# Fitting a minibinder to a 3'-5' exoribonuclease Rv2179c-like domain

The surface covered by the binder centers on a helix and extends onto neighboring loops and a short stretch of strand. It belongs to a 3'-5' exoribonuclease Rv2179c-like domain-containing protein from Betaproteobacteria, and the sequence shown may be a single domain of that protein. All structures and outcomes here come from computation, not experiment.

Target sequence: MVSLLFFDCEFTDLSSSASLISAGFITQSGDSFYAELSDYEEASCNDFVKATVLPLLSSPAISTADFLSALTDWLSSRGEDFMFIADSDWDQMILTKTFVSVGMTIPKNWRFQKAPDNFASGMQRNLFNDEIAAFFLRHRDQKQHHALTDACAIRSAYLRAASGY

Starting minibinder, 76 residues: NPNEKYGGYTRAEIAEKLEAAIAELTAEAEEAAEDGDPAREKYLKQRAAMAIIPHEQVKAGSLTDEQYDFIGRFLQ

Here is the predicted structure of the unmutated complex.
Amino acid sequence: MVSLLFFDCEFTDLSSSASLISAGFITQSGDSFYAELSDYEEASCNDFVKATVLPLLSSPAISTADFLSALTDWLSSRGEDFMFIADSDWDQMILTKTFVSVGMTIPKNWRFQKAPDNFASGMQRNLFNDEIAAFFLRHRDQKQHHALTDACAIRSAYLRAASGY
Amino acid sequence: NPNEKYGGYTRAEIAEKLEAAIAELTAEAEEAAEDGDPAREKYLKQRAAMAIIPHEQVKAGSLTDEQYDFIGRFLQ
Repeated sequence: MVSLLFFDCEFTDLSSSASLISAGFITQSGDSFYAELSDYEEASCNDFVKATVLPLLSSPAISTADFLSALTDWLSSRGEDFMFIADSDWDQMILTKTFVSVGMTIPKNWRFQKAPDNFASGMQRNLFNDEIAAFFLRHRDQKQHHALTDACAIRSAYLRAASGY
Repeated sequence: NPNEKYGGYTRAEIAEKLEAAIAELTAEAEEAAEDGDPAREKYLKQRAAMAIIPHEQVKAGSLTDEQYDFIGRFLQ
């Protein structure tokens, strides 16, 4: 049995030296996990990140090791095999890099897909994209580029695309 | 085990393919800069970064089926 997990990472820039700022995860049933990390350098953030991501941070930051421990603990009661779903290859890459930075590897029971590319049907891909836009129209008080908000949008869009409505 | 294969390729062969992709993308980004196309240059540098990160991990001797699946999306 594979449990779906929708996630988004915010990170310092689109470069080989990028590091994780925050990450949000939400299950298909709506249980969520969100963390802000202390190990990135604000000076390494590009102008877009400084303007759009950093102002949305509001939680006490935790170390990379504490983040990975808390994430793994949170998942331990929520399934055995996981399909992590994001809307960019950067999210998988940055999460993997974060594990490696503390001498760990992605667990073998974690798998990844990039939505909406994983859908064979153009209609499903269009429904995904339409729901992303509709999500933020319905939730005008929520800001794009917050990792948990973006994970919630991805969840909504994925479930709509999979249902065909 | 240097002879272990991921999708028909050894770790060394995957590293070689990533090196080639990095070199090509870096050269194309330099051409875009010389042509005065900063948007294309930025895009190509970002693409190169998406190959550099997994290349460093493969060189360290760590490659899993999940990392191969990720890398495969670049080598297509």

On the target, the helix presents D89, W90, Q92, M93, T96, K97 and V100. One loop supplies L14, S15 and S16, another runs from G103 to K108, and the strand carries W110, R111 and F112. The binder meets this surface with its second and third helices. Each mutant is made from the best design so far, called the incumbent, and is compared with it.

## Mutant 1: F70V

F70, in the binder's third helix, rests against target D89, Q92 and M93. This edit replaces it with valine.

Predicted binding is much weaker, and the mutant cannot be placed reliably on the target. Valine is hydrophobic but short, and probably cannot span the surface that the flat aromatic ring covers. The starting design remains the incumbent.

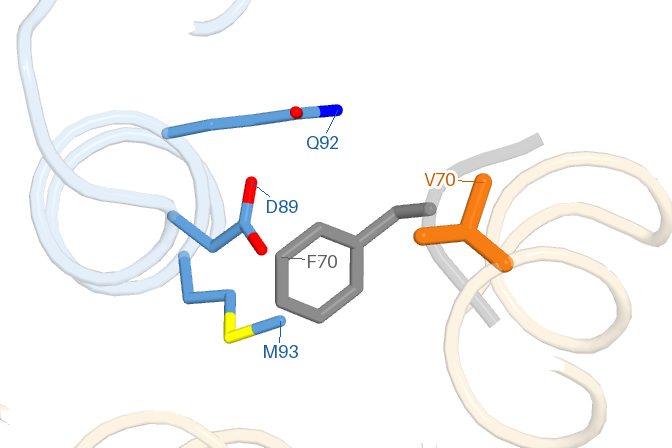
F70V beside target D89, Q92 and M93, with the old side chain in gray, the new one in orange and target residues in blue. These views use one predicted model apiece and draw its polar contacts as dashes; the description keeps to bonds found in a majority of the models.

## Mutant 2: E66F

Binder E66, one turn earlier in the same helix, lies against target R111. It becomes phenylalanine.

The calculation strongly disfavors the edit and yields no trustworthy complex. A likely reason is that a negatively charged glutamate complements the arginine, whereas a bulky neutral ring gives up that attraction and may crowd the strand. E66 stays.

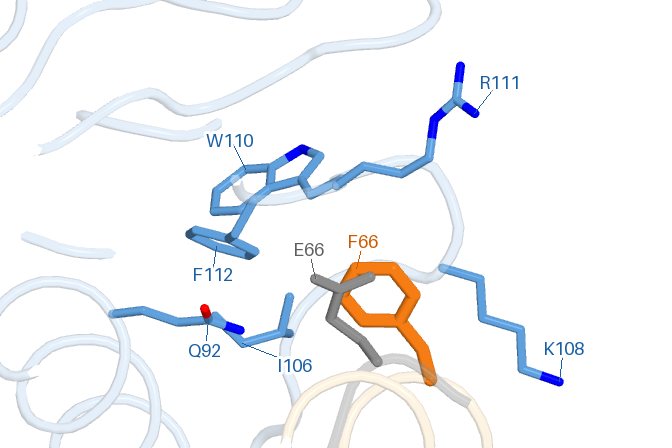
E66F with target Q92, I106, K108, W110, R111 and F112.

## Mutant 3: Q57L

Q57, in the binder's second helix, only grazes target T96 and K97. Leucine takes its place.

The edit is predicted to improve binding, and this mutant becomes the incumbent. L57 settles against target T96, K97 and V100. Elsewhere, binder P54 gains contact with target M93, and binder T64 with target K108. Leucine plausibly suits the valine, the threonine methyl group and the hydrocarbon stem of the lysine, although some of the benefit may come from the accompanying adjustments and so depend on the surrounding sequence.

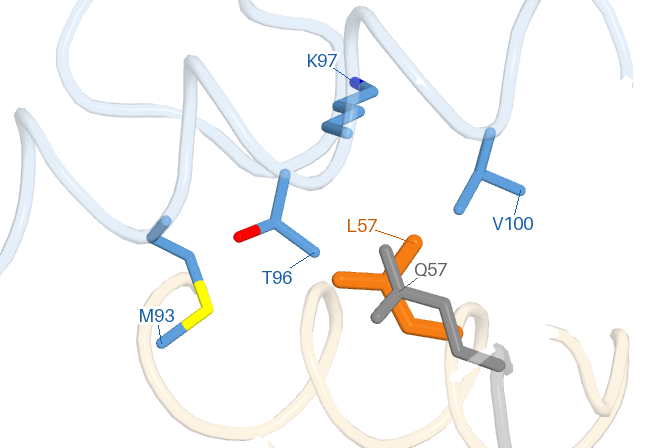
Q57L with target M93, T96, K97 and V100.

## Mutant 4: I53T

In the incumbent, I53 of the second helix touches target S16, W90 and M93, bridging a loop and the central helix. The edit substitutes threonine.

Predicted binding falls sharply, with no dependable arrangement of the two chains. Threonine keeps the branched shape but is smaller and carries a hydroxyl group, so it probably offers too little nonpolar surface to the tryptophan and methionine. I53 is retained.

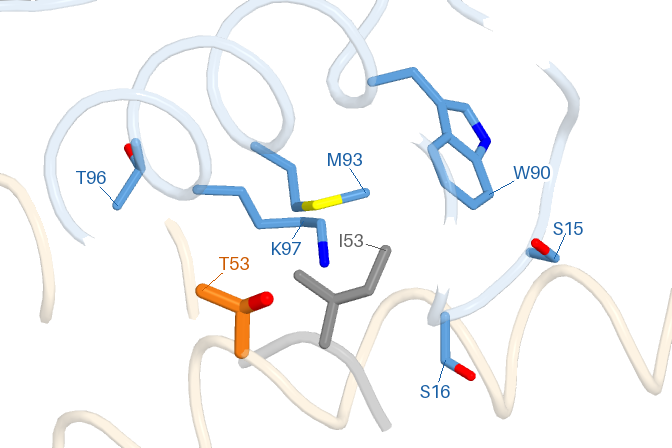
I53T with target S15, S16, W90, M93, T96 and K97.

## Mutant 5: L63Q

L63 sits in the loop between the binder's second and third helices, in marginal contact with target T96. It is changed to glutamine.

This mutant is disfavored by the calculation and is set aside. Q63 brushes T96 just as lightly, but binder F70 loses its contact with target M93. The local contacts do not explain the result; leucine may help hold the third helix in position.

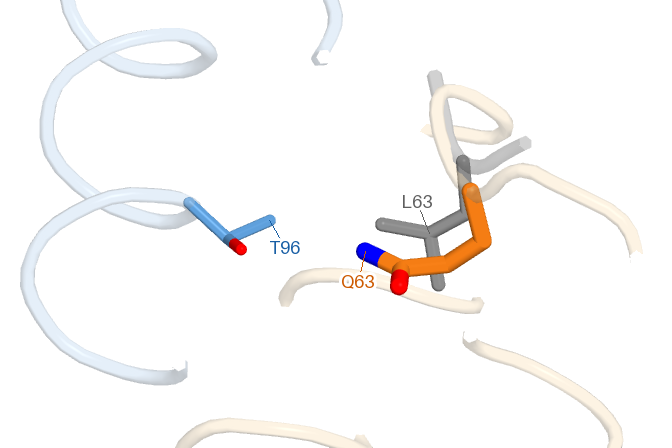
L63Q with target T96.

## Mutant 6: A49T

Binder A49, in the second helix, tucks against S15 and S16 of the target's loop. The edit enlarges it to threonine.

The change is predicted to impair binding severely, and no reliable bound structure emerges. Alanine probably allows a close approach to the loop, leaving little room for a larger side chain. The incumbent stands.

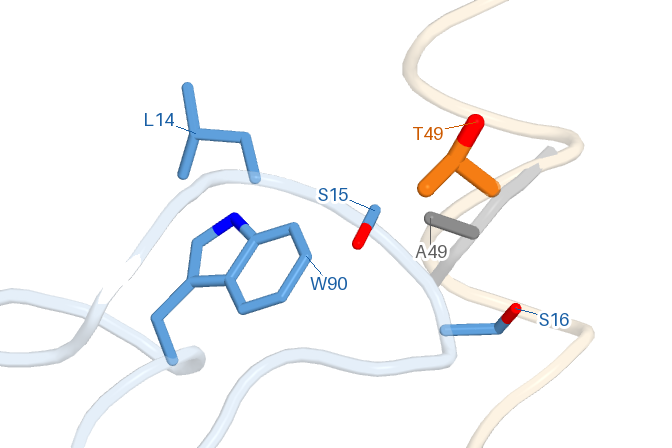
A49T with target L14, S15, S16 and W90.

## Mutant 7: I52M

I52, also in the binder's second helix, leans on target S16. Here it becomes methionine.

Predicted binding is far weaker, and the binder's position on the target becomes uncertain. So modest a contact does not readily explain so large an effect. The compact, branched isoleucine may provide a fit that the longer, more flexible methionine cannot reproduce. I52 stays.

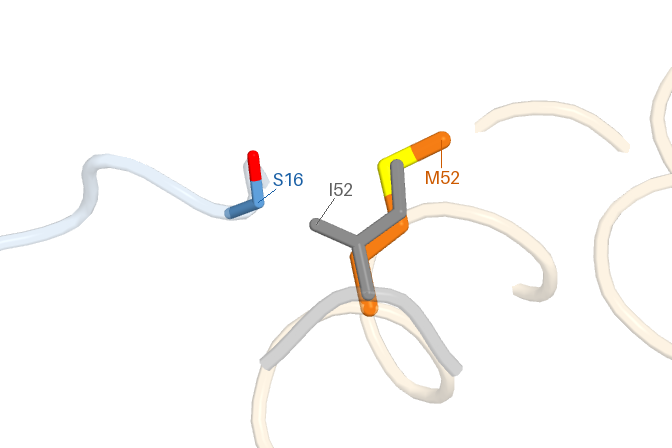
I52M with target S16.

## Mutant 8: A49M

This edit puts methionine in place of binder A49, whose methyl group meets target S15 and S16.

The mutant is heavily disfavored, and its contacts cannot be assigned with confidence. Both a small polar replacement and a long nonpolar one fare badly here, which suggests that the limit is space more than polarity. Alanine is kept.

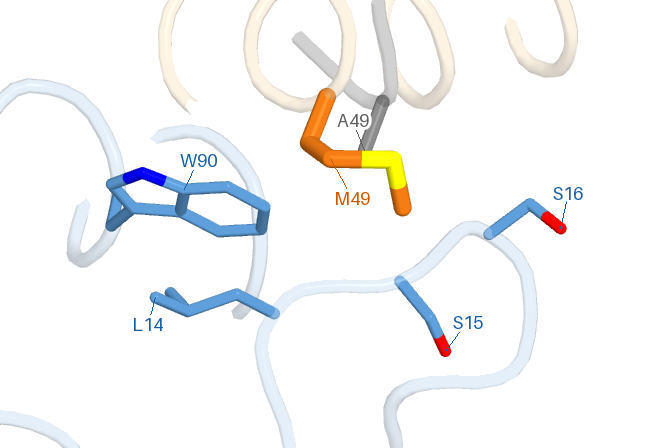
A49M with target L14, S15, S16 and W90.

## Mutant 9: I53A

Binder I53, in contact with target S16, W90 and M93, is now shortened to alanine.

The edit is predicted to impair binding greatly, leaving no credible complex to inspect. Alanine suits helices and adds no polar group, so lost hydrophobic bulk is the simplest explanation shared with I53T. The incumbent is unchanged.

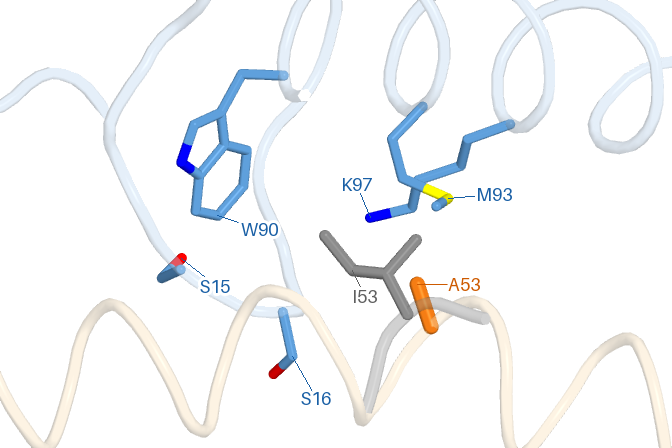
I53A with target S15, S16, W90, M93 and K97.

## Mutant 10: M50Q

M50 extends from the binder's second helix to target D89, W90 and M93. It is exchanged for glutamine, which has a similar length.

Predicted binding is much weaker, and the calculation finds no convincing placement. Methionine's sulfur and hydrocarbon chain generally pair well with aromatic and other nonpolar groups. An amide in that setting probably sheds water without gaining compensating hydrogen bonds. M50 remains.

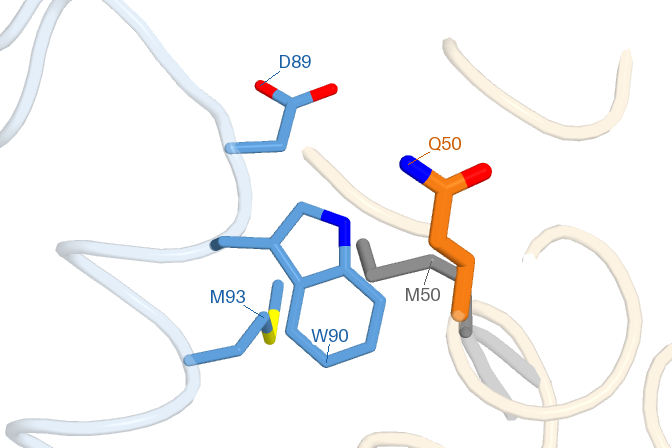
M50Q with target D89, W90 and M93.

## Mutant 11: S62L

S62, in the loop before the binder's third helix, skims target V100, M104 and T105. The edit introduces leucine.

Predicted binding is much stronger, and the mutant, carrying both Q57L and S62L, becomes the incumbent. L62 lies against target V100 and G103, while its backbone forms a hydrogen bond to target T105. Binder Q67 gains a hydrogen bond to target Q92 but leaves target I106, and binder T64 leaves target K108.

The larger side chain probably covers a nonpolar patch that serine leaves exposed. Since leucine's side chain cannot form hydrogen bonds, the new bonds suggest that the binder's loop also sits differently.

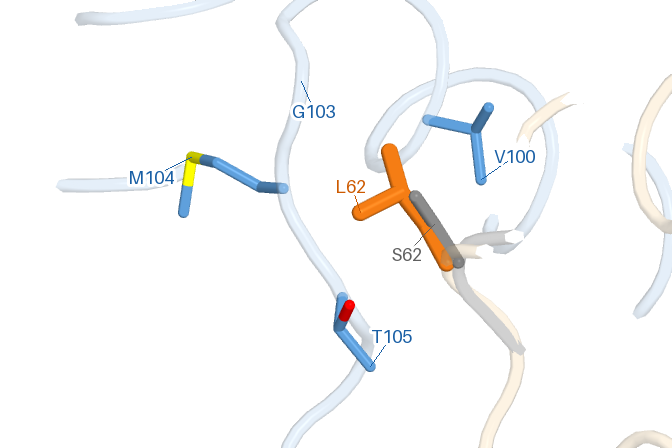
S62L with target V100, G103, M104 and T105.

## Mutant 12: F70H

In the new incumbent, F70 still covers target D89, Q92 and M93. This mutant has histidine instead.

The edit is predicted to impair binding and is not kept. H70 makes only glancing contact with target D89 and Q92. Binder I53 loses target M93, and binder Q67 loses its hydrogen bond to target Q92 and its packing against target T96. Binder T64 and Q67 regain target K108 and I106, respectively. The smaller, more polar ring seems to be only a partial substitute for phenylalanine.

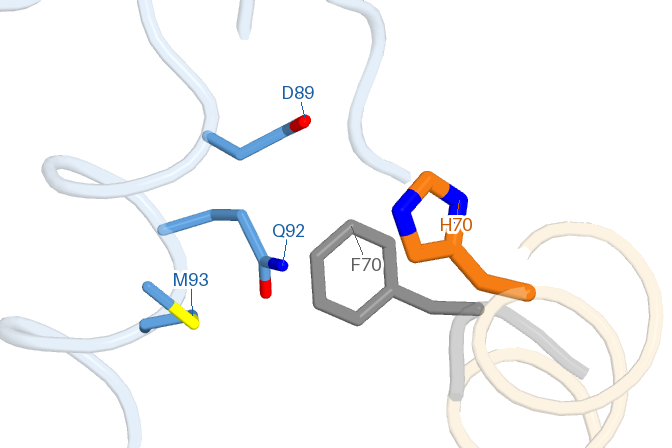
F70H with target D89, Q92 and M93.

## Mutant 13: F70R

Binder F70 touches the acidic target residue D89 as well as Q92 and M93. The edit replaces it with positively charged arginine.

The calculation strongly disfavors this mutant, so F70 stays. R70 forms a salt bridge with target D89 and a hydrogen bond to the backbone of target F112, but the ring's packing is gone. Binder L62 trades its hydrogen bond to target T105 for simple contact, binder Q67 loses its bond to target Q92 and its packing against T96, and binder T64 meets target I106 and K108.

Taken with valine and histidine, arginine suggests that this position needs a broad nonpolar face. New polar interactions need not repay the loss of a good fit.

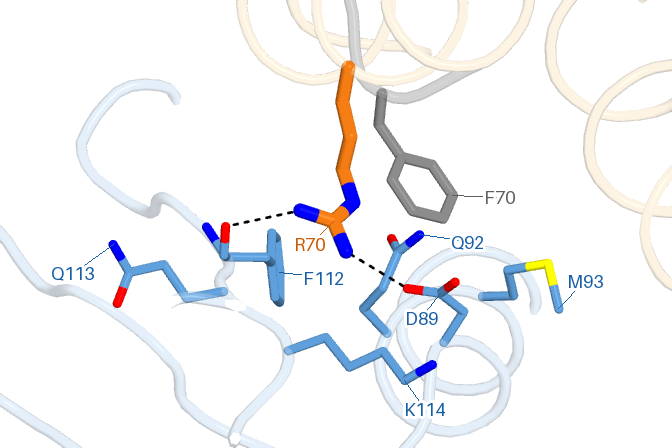
F70R with target D89, Q92, M93, F112, Q113 and K114.

## Mutant 14: P54M

P54 lies within the binder's second helix and touches target M93. It is replaced by methionine.

The edit is favored by the calculation and joins Q57L and S62L in the incumbent. M54 contacts the same target methionine. Binder Q67 regains target I106 while losing hydrogen bonds to target Q92 and T96. With the partner at position 54 unchanged, the benefit may come from a more regular helix, since proline lacks the backbone hydrogen needed for helical bonding, or from a closer fit between the methionines.

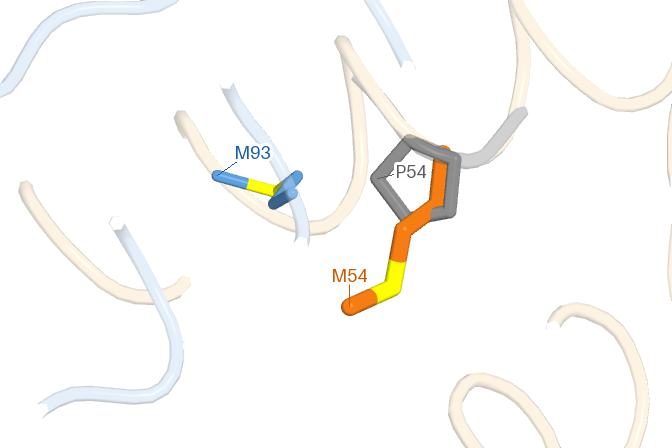
P54M with target M93.

## Mutant 15: L57Q

Binder L57 rests on target T96, K97 and V100. This edit restores the starting glutamine, now alongside M54 and L62.

Predicted binding is about the same, and the incumbent keeps leucine. Q57 touches target T96 and forms a hydrogen bond to the backbone of target M93. Binder M50 loses target D89, and binder I53 loses target W90. The hydrogen bond may offset the lost packing, or M54 and L62 may make leucine less necessary. Comparison with mutant 3 shows that the predicted value of an edit can depend on its background.

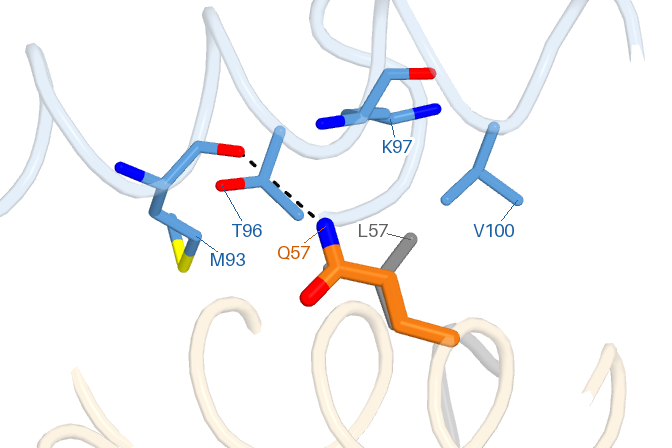
L57Q with target M93, T96, K97 and V100.

## The final design

The best design is mutant 14, which combines P54M, Q57L and S62L. Its predicted binding is much stronger than that of the starting design, and its interface is modelled with confidence.

Final sequence: NPNEKYGGYTRAEIAEKLEAAIAELTAEAEEAAEDGDPAREKYLKQRAAMAIIMHELVKAGLLTDEQYDFIGRFLQ

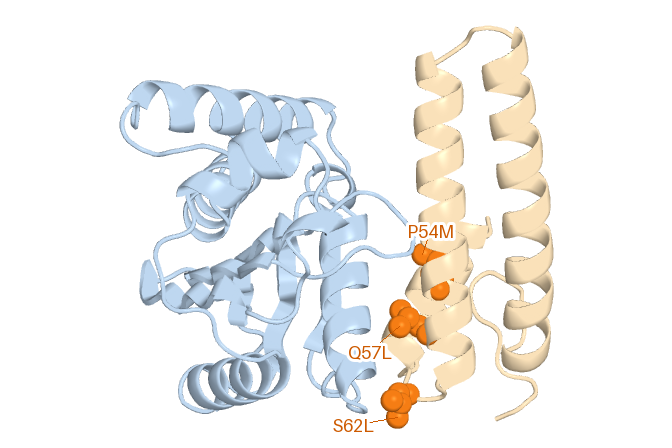
The whole final complex, with the target in pale blue, the binder in pale orange and the side chains changed by P54M, Q57L and S62L as orange spheres.

## What this target wants from a binder

The predictions favor a hydrophobic center around target W90 and M93, supplied by binder M50, I53 and F70, with methionine preferred over proline at position 54. Against target S15 and S16, they favor a small alanine at binder position 49 and a branched isoleucine at 52.

Near target V100, leucine at binder position 62 brings a large predicted gain, and leucine is preferred to glutamine at 63. Position 57 accepts either residue once M54 and L62 are present. At the strand, the calculation favors binder E66, which in the final model forms a salt bridge with target R111 and a hydrogen bond to the backbone of target F112.

The binder edits to avoid, according to the predictions, are added bulk at 49, a polar amide at 50, methionine at 52, smaller side chains at 53 and an aromatic ring in place of the acid at 66. At 70, every smaller or more polar replacement tried is disfavored, even one that forms a salt bridge.